The target was a YscD cytoplasmic domain-containing protein from Gammaproteobacteria incertae sedis.

Target sequence: MEELVVQVGTRHGRVAEVFRSGGERITFGRGYDNSLILTDPYIAPTQVAVEQRDGEWFVDVLDDTNPTRLNSHEISGAGHAIASGDQLSIGRSRLTLFSSSQPV

Starting nanobody, numbered sequentially like the target: QVQLQESGGGLEQPGGSLRLSCATSGVLSNLVSIGWYRQAPGKQRELVATFNRGGIRLYADFVEGRFTISRDNAKNTVYLQMNGLRPEDTAVYYCHALLLDPSLSRFVDYWGQGTQVTVSS

The predicted pose of the binder on its target:
Amino acid sequence: MEELVVQVGTRHGRVAEVFRSGGERITFGRGYDNSLILTDPYIAPTQVAVEQRDGEWFVDVLDDTNPTRLNSHEISGAGHAIASGDQLSIGRSRLTLFSSSQPV
Amino acid sequence: QVQLQESGGGLEQPGGSLRLSCATSGVLSNLVSIGWYRQAPGKQRELVATFNRGGIRLYADFVEGRFTISRDNAKNTVYLQMNGLRPEDTAVYYCHALLLDPSLSRFVDYWGQGTQVTVSS
């Protein structure tokens, strides 16, 4: 079963959390029903989903009230492919994603 | 395989400093992160600081700016500079590496044997 590791930090590197999941769909947001809960007023209750489709991982932006960036690029909508080492920025959080199906 | 060997632990006074070293050997291809965890008696092992592949340094909240992780690739060594030591920092400190094994599509953890840090009260 493929795994996703998310290293959670801020732009200042102060909060360290390592989230590890074997699930096919993982949601990030400040709401308590997310797979990864990010307590930040600048993050929507459910802001993004990271989902595996046909052996590849994608980010879908579910709420674009505040920006979502994949690496240096603001993104919106669904279907943004990710590779291991990519950085997702939402609110004050910087999330580095690693997929066990993709060598780095 | 990967081998991790810690050194630099010891006994210190409150407010003192120690520098931990983690010598790495073996092939570190597909490295996701490398860093330090600690475990005090009766407590769970907890992240102290880590260095990910993208060069991002992450620190636990209890570090409060007192510790600095660094890496010397020429020496294959990761360091933890510990300043402002407190009695609650007393623990065994473990070097930890997380690698991707692409043949298994799994992450693999490697741990050192640990080095004791004791801060007198």
């Amino acid at each position: 079963m493929e795994e996703l590791v998310v290293q959670v930090g801020t732009r200042h590197g102060r909060v360290a959390e390592v989230f590890r999941s074997g699930g096919e769909r993982i949601t990030f947001g400040r709401g308590y029903d997310n797979s990864l809960i990010l307590t930040d007023p600048y993050i929507a209750p459910t802001q993004v989903a990271v989902e595996q489709r046909d052996g590849e991982w994608f980010v879908d932006v579910l709420d674009d009230t505040n920006p979502t960036r994949l690496n240096s690029h603001e993104i919106s909508g669904a279907g943004h492919a990710i590779a291991s080492g990519d950085q997702l920025s939402i609110g004050r959080s910087r999330l580095t994603l690693f997929s066990s199906s993709q060598p780095v | 395989q990967v081998q991790l060997q810690e050194s630099g632990g010891g006994l210190e006074q409150p407010g003192g400093s120690l520098r931990l070293s983690c010598a790495t050997s073996g092939v570190l291809s597909n490295l996701v992160s490398i860093g330090w965890y600690r475990q005090a008696p009766g407590k769970q092992r907890e992240l102290v600081a880590t260095f990910n592949r993208g060069g991002i340094r992450l620190y636990a909240d209890f570090v409060e700016g007192r510790f600095t992780i660094s890496r010397d690739n020429a020496k294959n060594t990761v360091y933890l500079q510990m300043n402002g030591l407190r009695p609650e920092d007393t623990a065994v400190y473990y070097c930890h590496a997380l690698l991707l094994d692409p043949s298994l599509s799994r992450f693999v953890d490697y741990w050192g044997q640990g080095t004791q840090v004791t801060v007198s009260s």

All structures and binding outcomes here were predicted by computer, not measured.

## Mutant 1

With Arg53Asn and Ser105Arg, the nanobody was predicted to grip the target better. In CDR3, Arg105 kept serine's backbone hydrogen bond to the target's Ser100, adding a salt bridge to Glu2 and packing against Ser101. In CDR2, Asn53 still packed against the target's Phe98 and Val104 but lost arginine's hydrogen bond to the Val104 backbone. The new charge pair may have outweighed that loss. Both substitutions were kept.

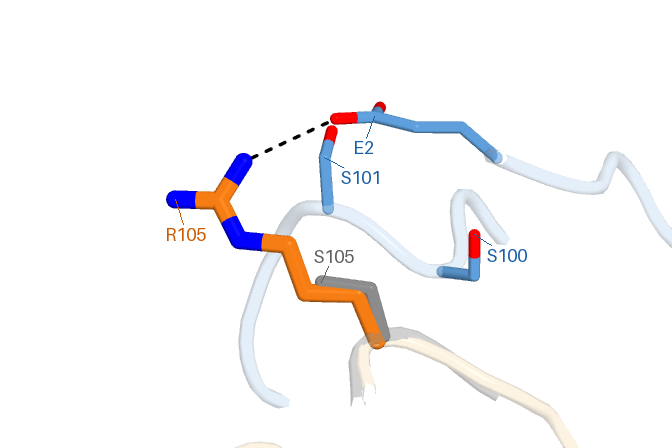
Ser105Arg near Glu2, Ser100 and Ser101, with the old side chain gray, the new one orange and target residues blue. Here and below, any dashes link polar atoms that lie close in one sampled model; the description keeps to bonds found in a majority of the models.

## Mutant 2

Following Leu58Trp and Asp109Tyr, the binder was expected to bind far less tightly than the best design so far, and it had no reliable docked position. Leu58 in CDR2 had rested against the target's Gly13 and Val15, where tryptophan may have been too bulky. Asp109 in CDR3 had formed a salt bridge with the target's Arg20, which tyrosine could not replace.

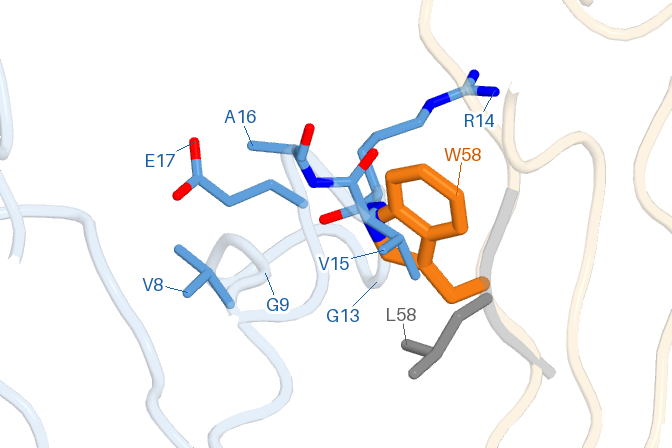
Leu58Trp laid onto the earlier pose, near target residues including Gly13, Arg14 and Val15.

## Mutant 3

For the Asn30His and Asp109Asn mutant, predicted binding deteriorated sharply, leaving the complex uncertain. Asn30 in CDR1 had hydrogen-bonded to the backbone of the target's Val104. Asn109 preserved aspartate's size without its charge, suggesting that the target's Arg20 needed an acidic partner, although His30 could also have contributed.

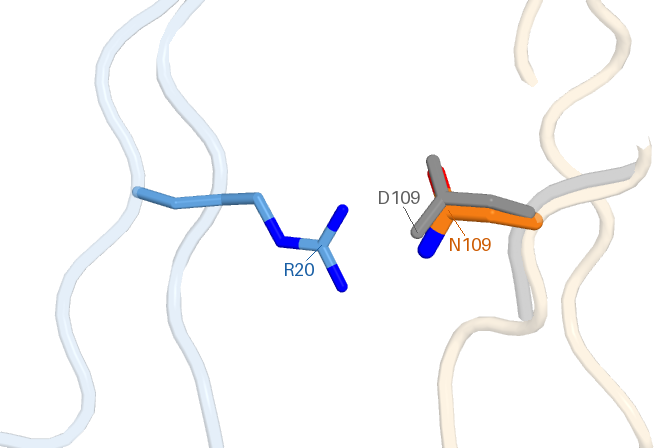
Asp109Asn laid onto the earlier pose, beside the target's Arg20.

## Mutant 4

The predicted effect of Asn53Ser and Asp109Lys was a large reduction in binding, with no dependable placement. Serine offered less surface for the target's Phe98 and Val104, while lysine would have faced Arg20 with a like charge. Loss of the acid was common to all the Asp109 mutants, making it the likeliest cause, though it was never tested alone.

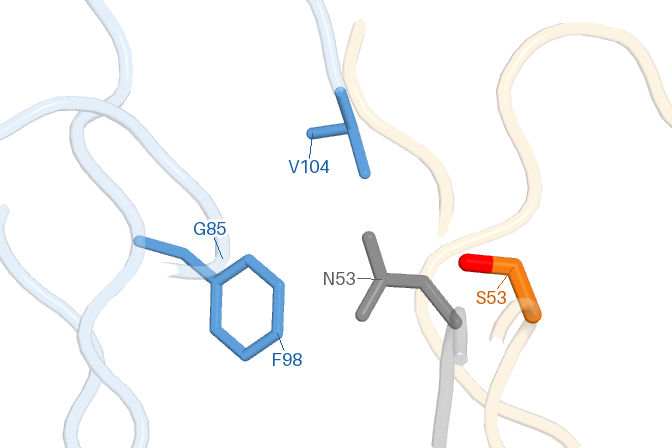
Asn53Ser laid onto the earlier pose, near the target's Gly85, Phe98 and Val104.

## Mutant 5

With Leu98Ile and Arg106Lys, both in CDR3, the modelled grip improved. Arg106 had only grazed the target's Met1, Glu3 and Ser100, whereas Lys106 packed against Glu3 and formed a salt bridge with it. Ile98 gave up leucine's packing on the target's Val5 and lay loosely near Val18 and Arg20. Better pairing with Glu3 was a plausible explanation, but the effects could not be separated. Both were carried forward.

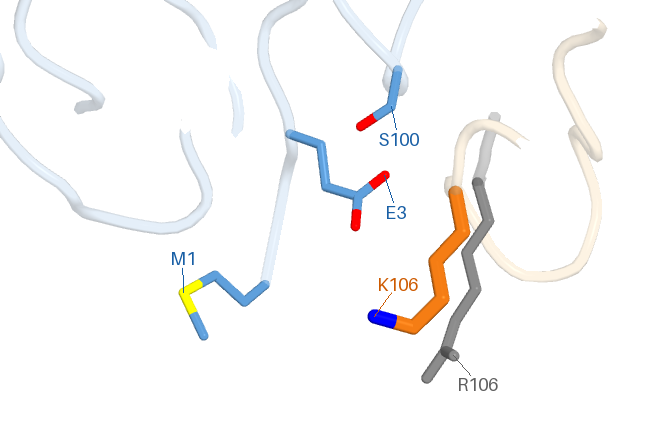
Arg106Lys near the target's Met1, Glu3 and Ser100.

## Mutant 6

Following Ser33Thr and Phe107Ser, the binder was predicted to bind less tightly. Thr33 in CDR1 packed against the target's Gln7, which serine had hardly reached. In CDR3, however, Phe107 had covered the target's Glu3, Leu4, Val5, Phe98, Ser99 and Ser100. Ser107 hydrogen-bonded to Glu3 and Arg20 instead, probably a poor exchange for burying that partly hydrophobic patch. The binder's Lys106 also lost its salt bridge.

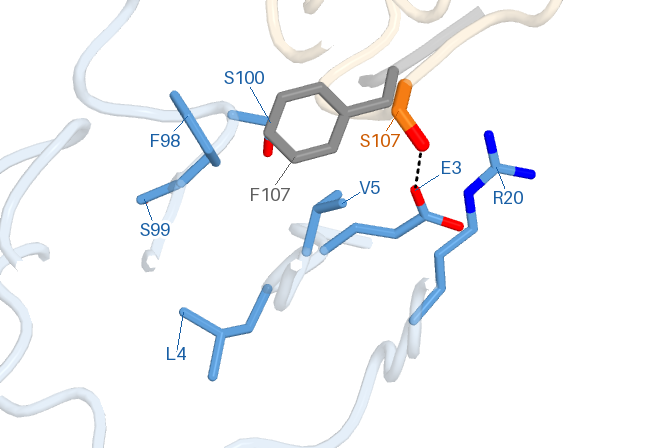
Phe107Ser among target residues including Glu3, Val5, Arg20 and Phe98.

## Mutant 7

For the Arg57Pro mutant, computed binding deteriorated. Either residue at this CDR2 position only brushed the target's Gly13, but the binder's Asn52 lost its hydrogen bond to Gln7 and its packing on Phe98. Proline's constrained backbone may have reshaped the loop, at a cost that regained contacts at binder positions 30 and 53 did not cover.

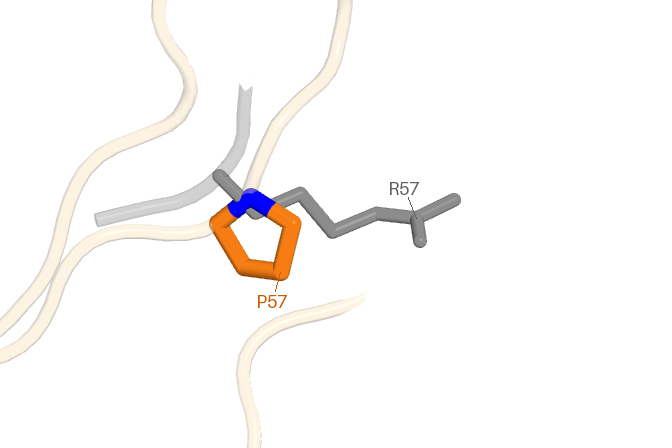
Arg57Pro, with no target residue close enough to be drawn.

## Mutant 8

The predicted effect of Ser33Ile, judged against the best design so far, was a large improvement. Where serine had barely met the target's Gln7, isoleucine packed against both Gln7 and Val18, apparently filling a gap over the strands with nonpolar surface. Elsewhere, the binder's Thr50 gained a hydrogen bond to Gln7, Leu47 packed on Glu17 and Leu58 on Arg14. The gain came despite losing the salt bridge from Lys106 to the target's Glu3. Ile33 was retained.

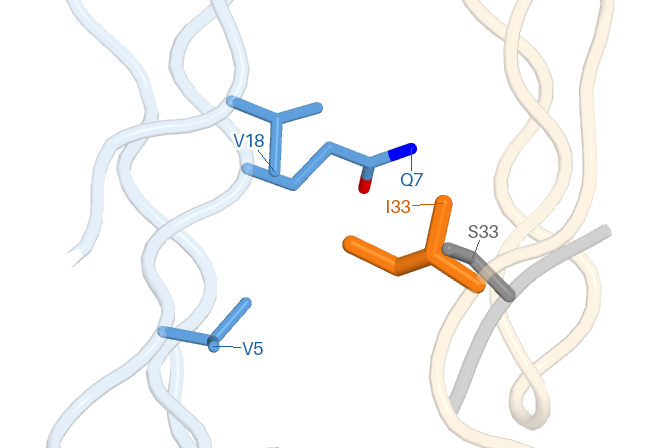
Ser33Ile near the target's Val5, Gln7 and Val18.

## Mutant 9

With Asn52Leu and Ile56Thr in CDR2, the predicted grip was worse. Leu52 packed against the target's Gln7 and Thr96 but lacked asparagine's hydrogen bond to Gln7 and its contact with Phe98. Thr56 lost isoleucine's already faint contacts, and the binder's Ile33 slipped off Gln7. The target's glutamine seemed to favor a polar partner at position 52.

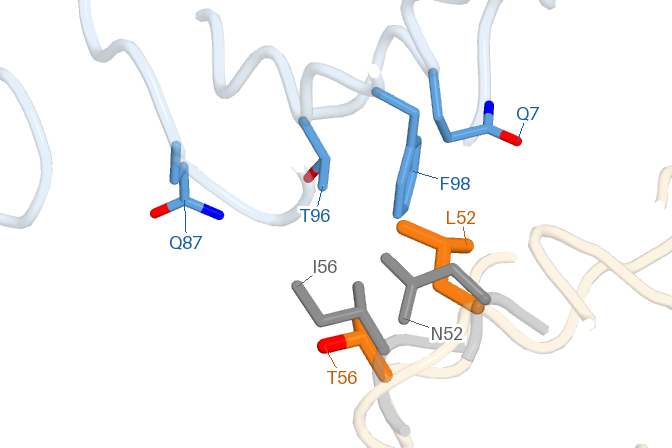
Asn52Leu and Ile56Thr near the target's Gln7, Gln87, Thr96 and Phe98.

## Mutant 10

Following Thr50Ile and Phe107Asn, the binder was expected to bind much less tightly and could not be placed with confidence. Isoleucine lacked the hydroxyl that had linked this CDR2 position to the target's Gln7, and asparagine removed the ring over Val5 and Phe98. Either loss could have been responsible.

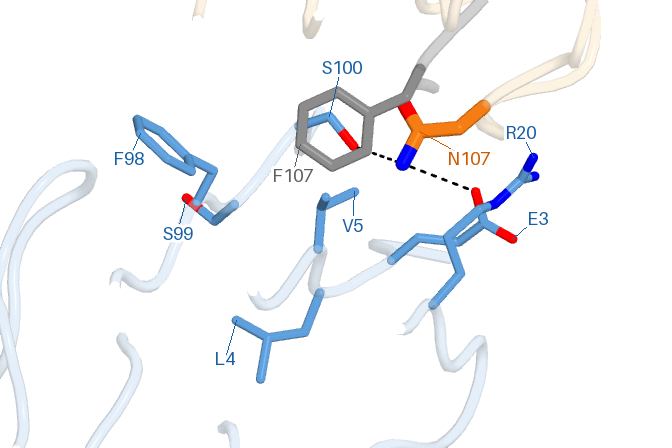
Phe107Asn with target residues including Glu3, Val5 and Phe98.

## Mutant 11

For the Leu31Gln and Leu100Phe mutant, predicted binding fell steeply. Gln31 in CDR1 lost leucine's marginal contact with the target's Val104. Phe100 in CDR3 still packed on the target's Ser100 but no longer on Val104. The binder's Val32 also left Val104, Ile33 left Gln7, and Arg105 lost its backbone bond to Ser100, suggesting a disturbance beyond the substituted positions.

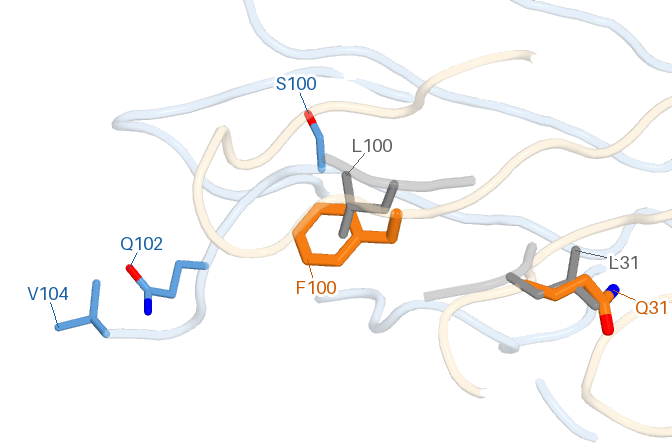
Leu100Phe and Leu31Gln near the target's Ser100, Gln102 and Val104.

## Mutant 12

The computed effect of Thr50Ser and Asn52His was a reduction in binding. Ser50 preserved the hydrogen bond to the target's Gln7, while His52 packed on Thr96 and Phe98 and lost asparagine's contacts with Gln7. Like Leu52, this implicated the Gln7 interaction, although the binder's Leu58 also lost its packing on Arg14.

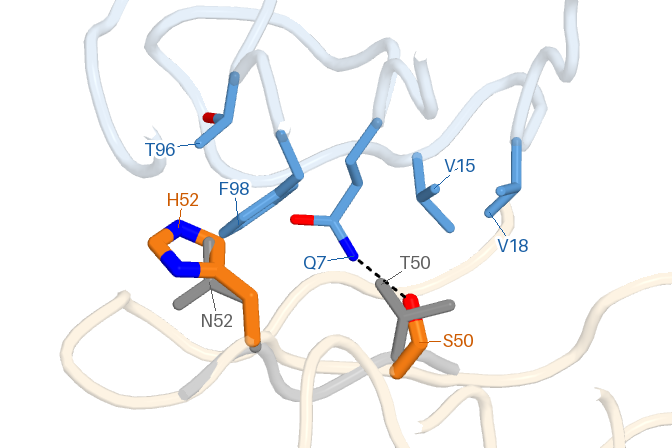
Asn52His and Thr50Ser near target residues including Gln7, Thr96 and Phe98.

## Mutant 13

With Val32Tyr and Tyr59Met, the nanobody was predicted to grip far worse. Met59 in CDR2 kept tyrosine's backbone hydrogen bonds to the target's Gly13 and Val15. In CDR1, Val32 had touched the target's Phe98 and Val104, but Tyr32 reached only Phe98. The binder's Ile33, Leu100 and Arg105 lost packing too, so crowding by the new ring was the likelier cause.

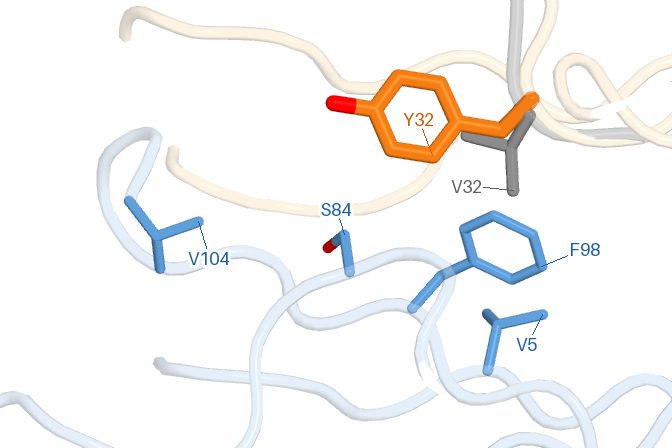
Val32Tyr near the target's Val5, Ser84, Phe98 and Val104.

## Mutant 14

Following Leu31Phe and Arg57Gly, the binder was modelled as binding less tightly. These positions still only skimmed the target's Val104 and Gly13, respectively. The binder's Leu58 lost packing on Arg14 while Leu100 gained it on Pro103. The contacts gave no clear explanation.

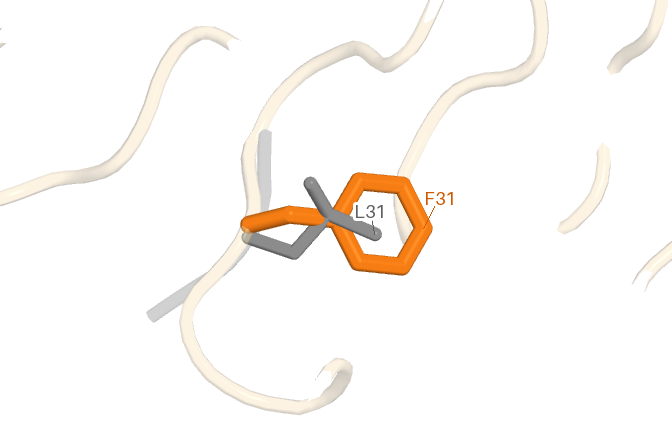
Leu31Phe, with no target residue near enough to be shown.

## Mutant 15

For the Asn52Ser and Arg105Ala mutant, predicted binding declined. Ser52 kept the hydrogen bond to the target's Gln7 and the packing on Phe98, though not the packing on Gln7. Ala105 kept the backbone bond to the target's Ser100 but lost the Glu2 salt bridge and Ser101 contact. Together with mutant 1, this suggested that arginine's side chain was useful here.

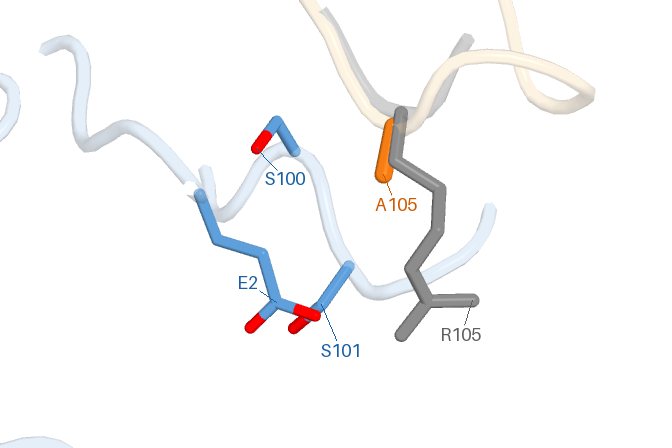
Arg105Ala near the target's Glu2, Ser100 and Ser101.

## Mutant 16

The predicted effect of Asn53Tyr was a large reduction in binding. Asparagine had packed on the target's Phe98; tyrosine packed on Val104 instead, and the binder's Val32 and Leu100 both lost that residue. Since the long, flexible Arg53 had been accommodated originally, the problem was probably a rigid ring displacing its neighbors.

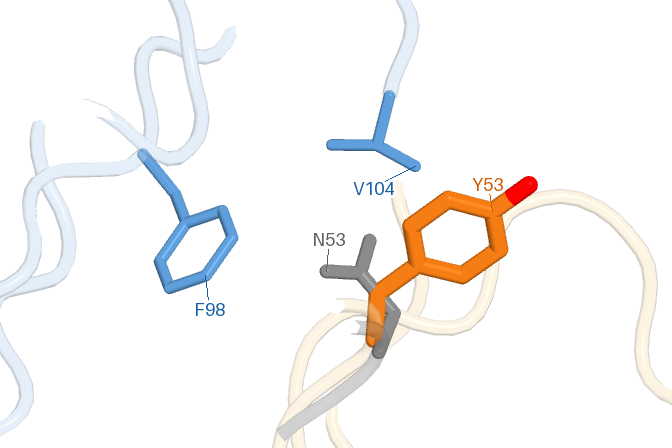
Asn53Tyr beside the target's Phe98 and Val104.

## Mutant 17

With Leu100Tyr and Lys106Arg, the predicted grip weakened. Tyr100 extended leucine's packing to the target's Gln102 and Pro103 and hydrogen-bonded to the Ser100 backbone. Arg106 replaced lysine's packing on the target's Glu3 with a salt bridge and bonded to the Met1 backbone. The binder's Arg105 lost its salt bridge to Glu2, which may have mattered more than these additions.

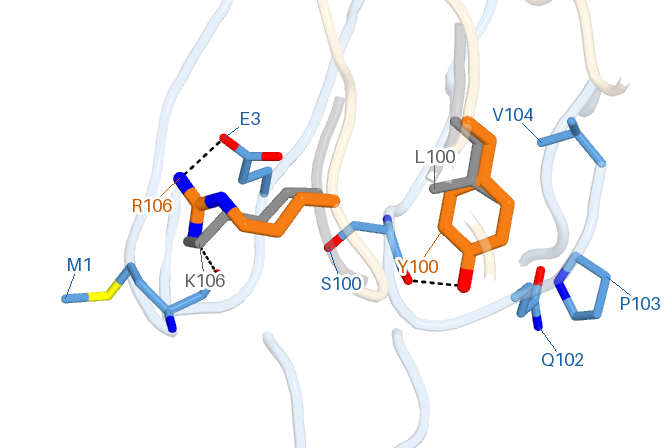
Leu100Tyr and Lys106Arg near target residues including Met1, Glu3, Ser100 and Val104.

## The resulting design

Mutant 8 was the best overall, carrying Ser33Ile, Arg53Asn, Leu98Ile, Ser105Arg and Arg106Lys. It had a confidently modelled interface and was predicted to bind far better than the starting nanobody.

Final sequence: QVQLQESGGGLEQPGGSLRLSCATSGVLSNLVIIGWYRQAPGKQRELVATFNNGGIRLYADFVEGRFTISRDNAKNTVYLQMNGLRPEDTAVYYCHAILLDPSLRKFVDYWGQGTQVTVSS

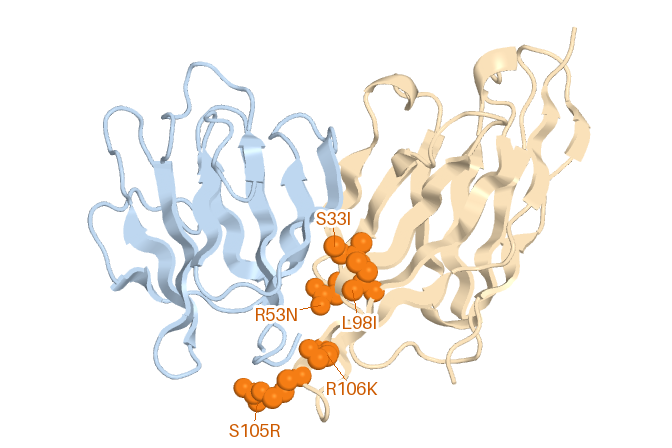
The final complex, with the target pale blue, the binder pale orange and side chains that differ from the start as orange spheres.

## What the predictions favored

On the target's strands, the predictions favored isoleucine at binder position 33 against Gln7 and Val18, the only gain traced to a single substitution. They also favored phenylalanine at 107 over the target's Val5 and Phe98, and small hydrogen-bonding side chains, Thr50 and Asn52, facing Gln7.

The preferred charges complemented the target: Asp109 opposite Arg20, Arg105 opposite Glu2 and Lys106 beside Glu3, although these preferences came from paired substitutions. The binder's Asp61 also paired with the target's Arg14, next to backbone bonds from position 59 to Gly13 and Val15.

Around the target's Phe98 and Val104, the compact binder residues Val32, Asn53 and Leu100 fared best. The predictions argued against tyrosine at 53 and proline at 57, each tested alone. With less certainty, they also argued against aromatic rings at 32, 58 or 100, small polar residues at 107, and removing the acid at 109.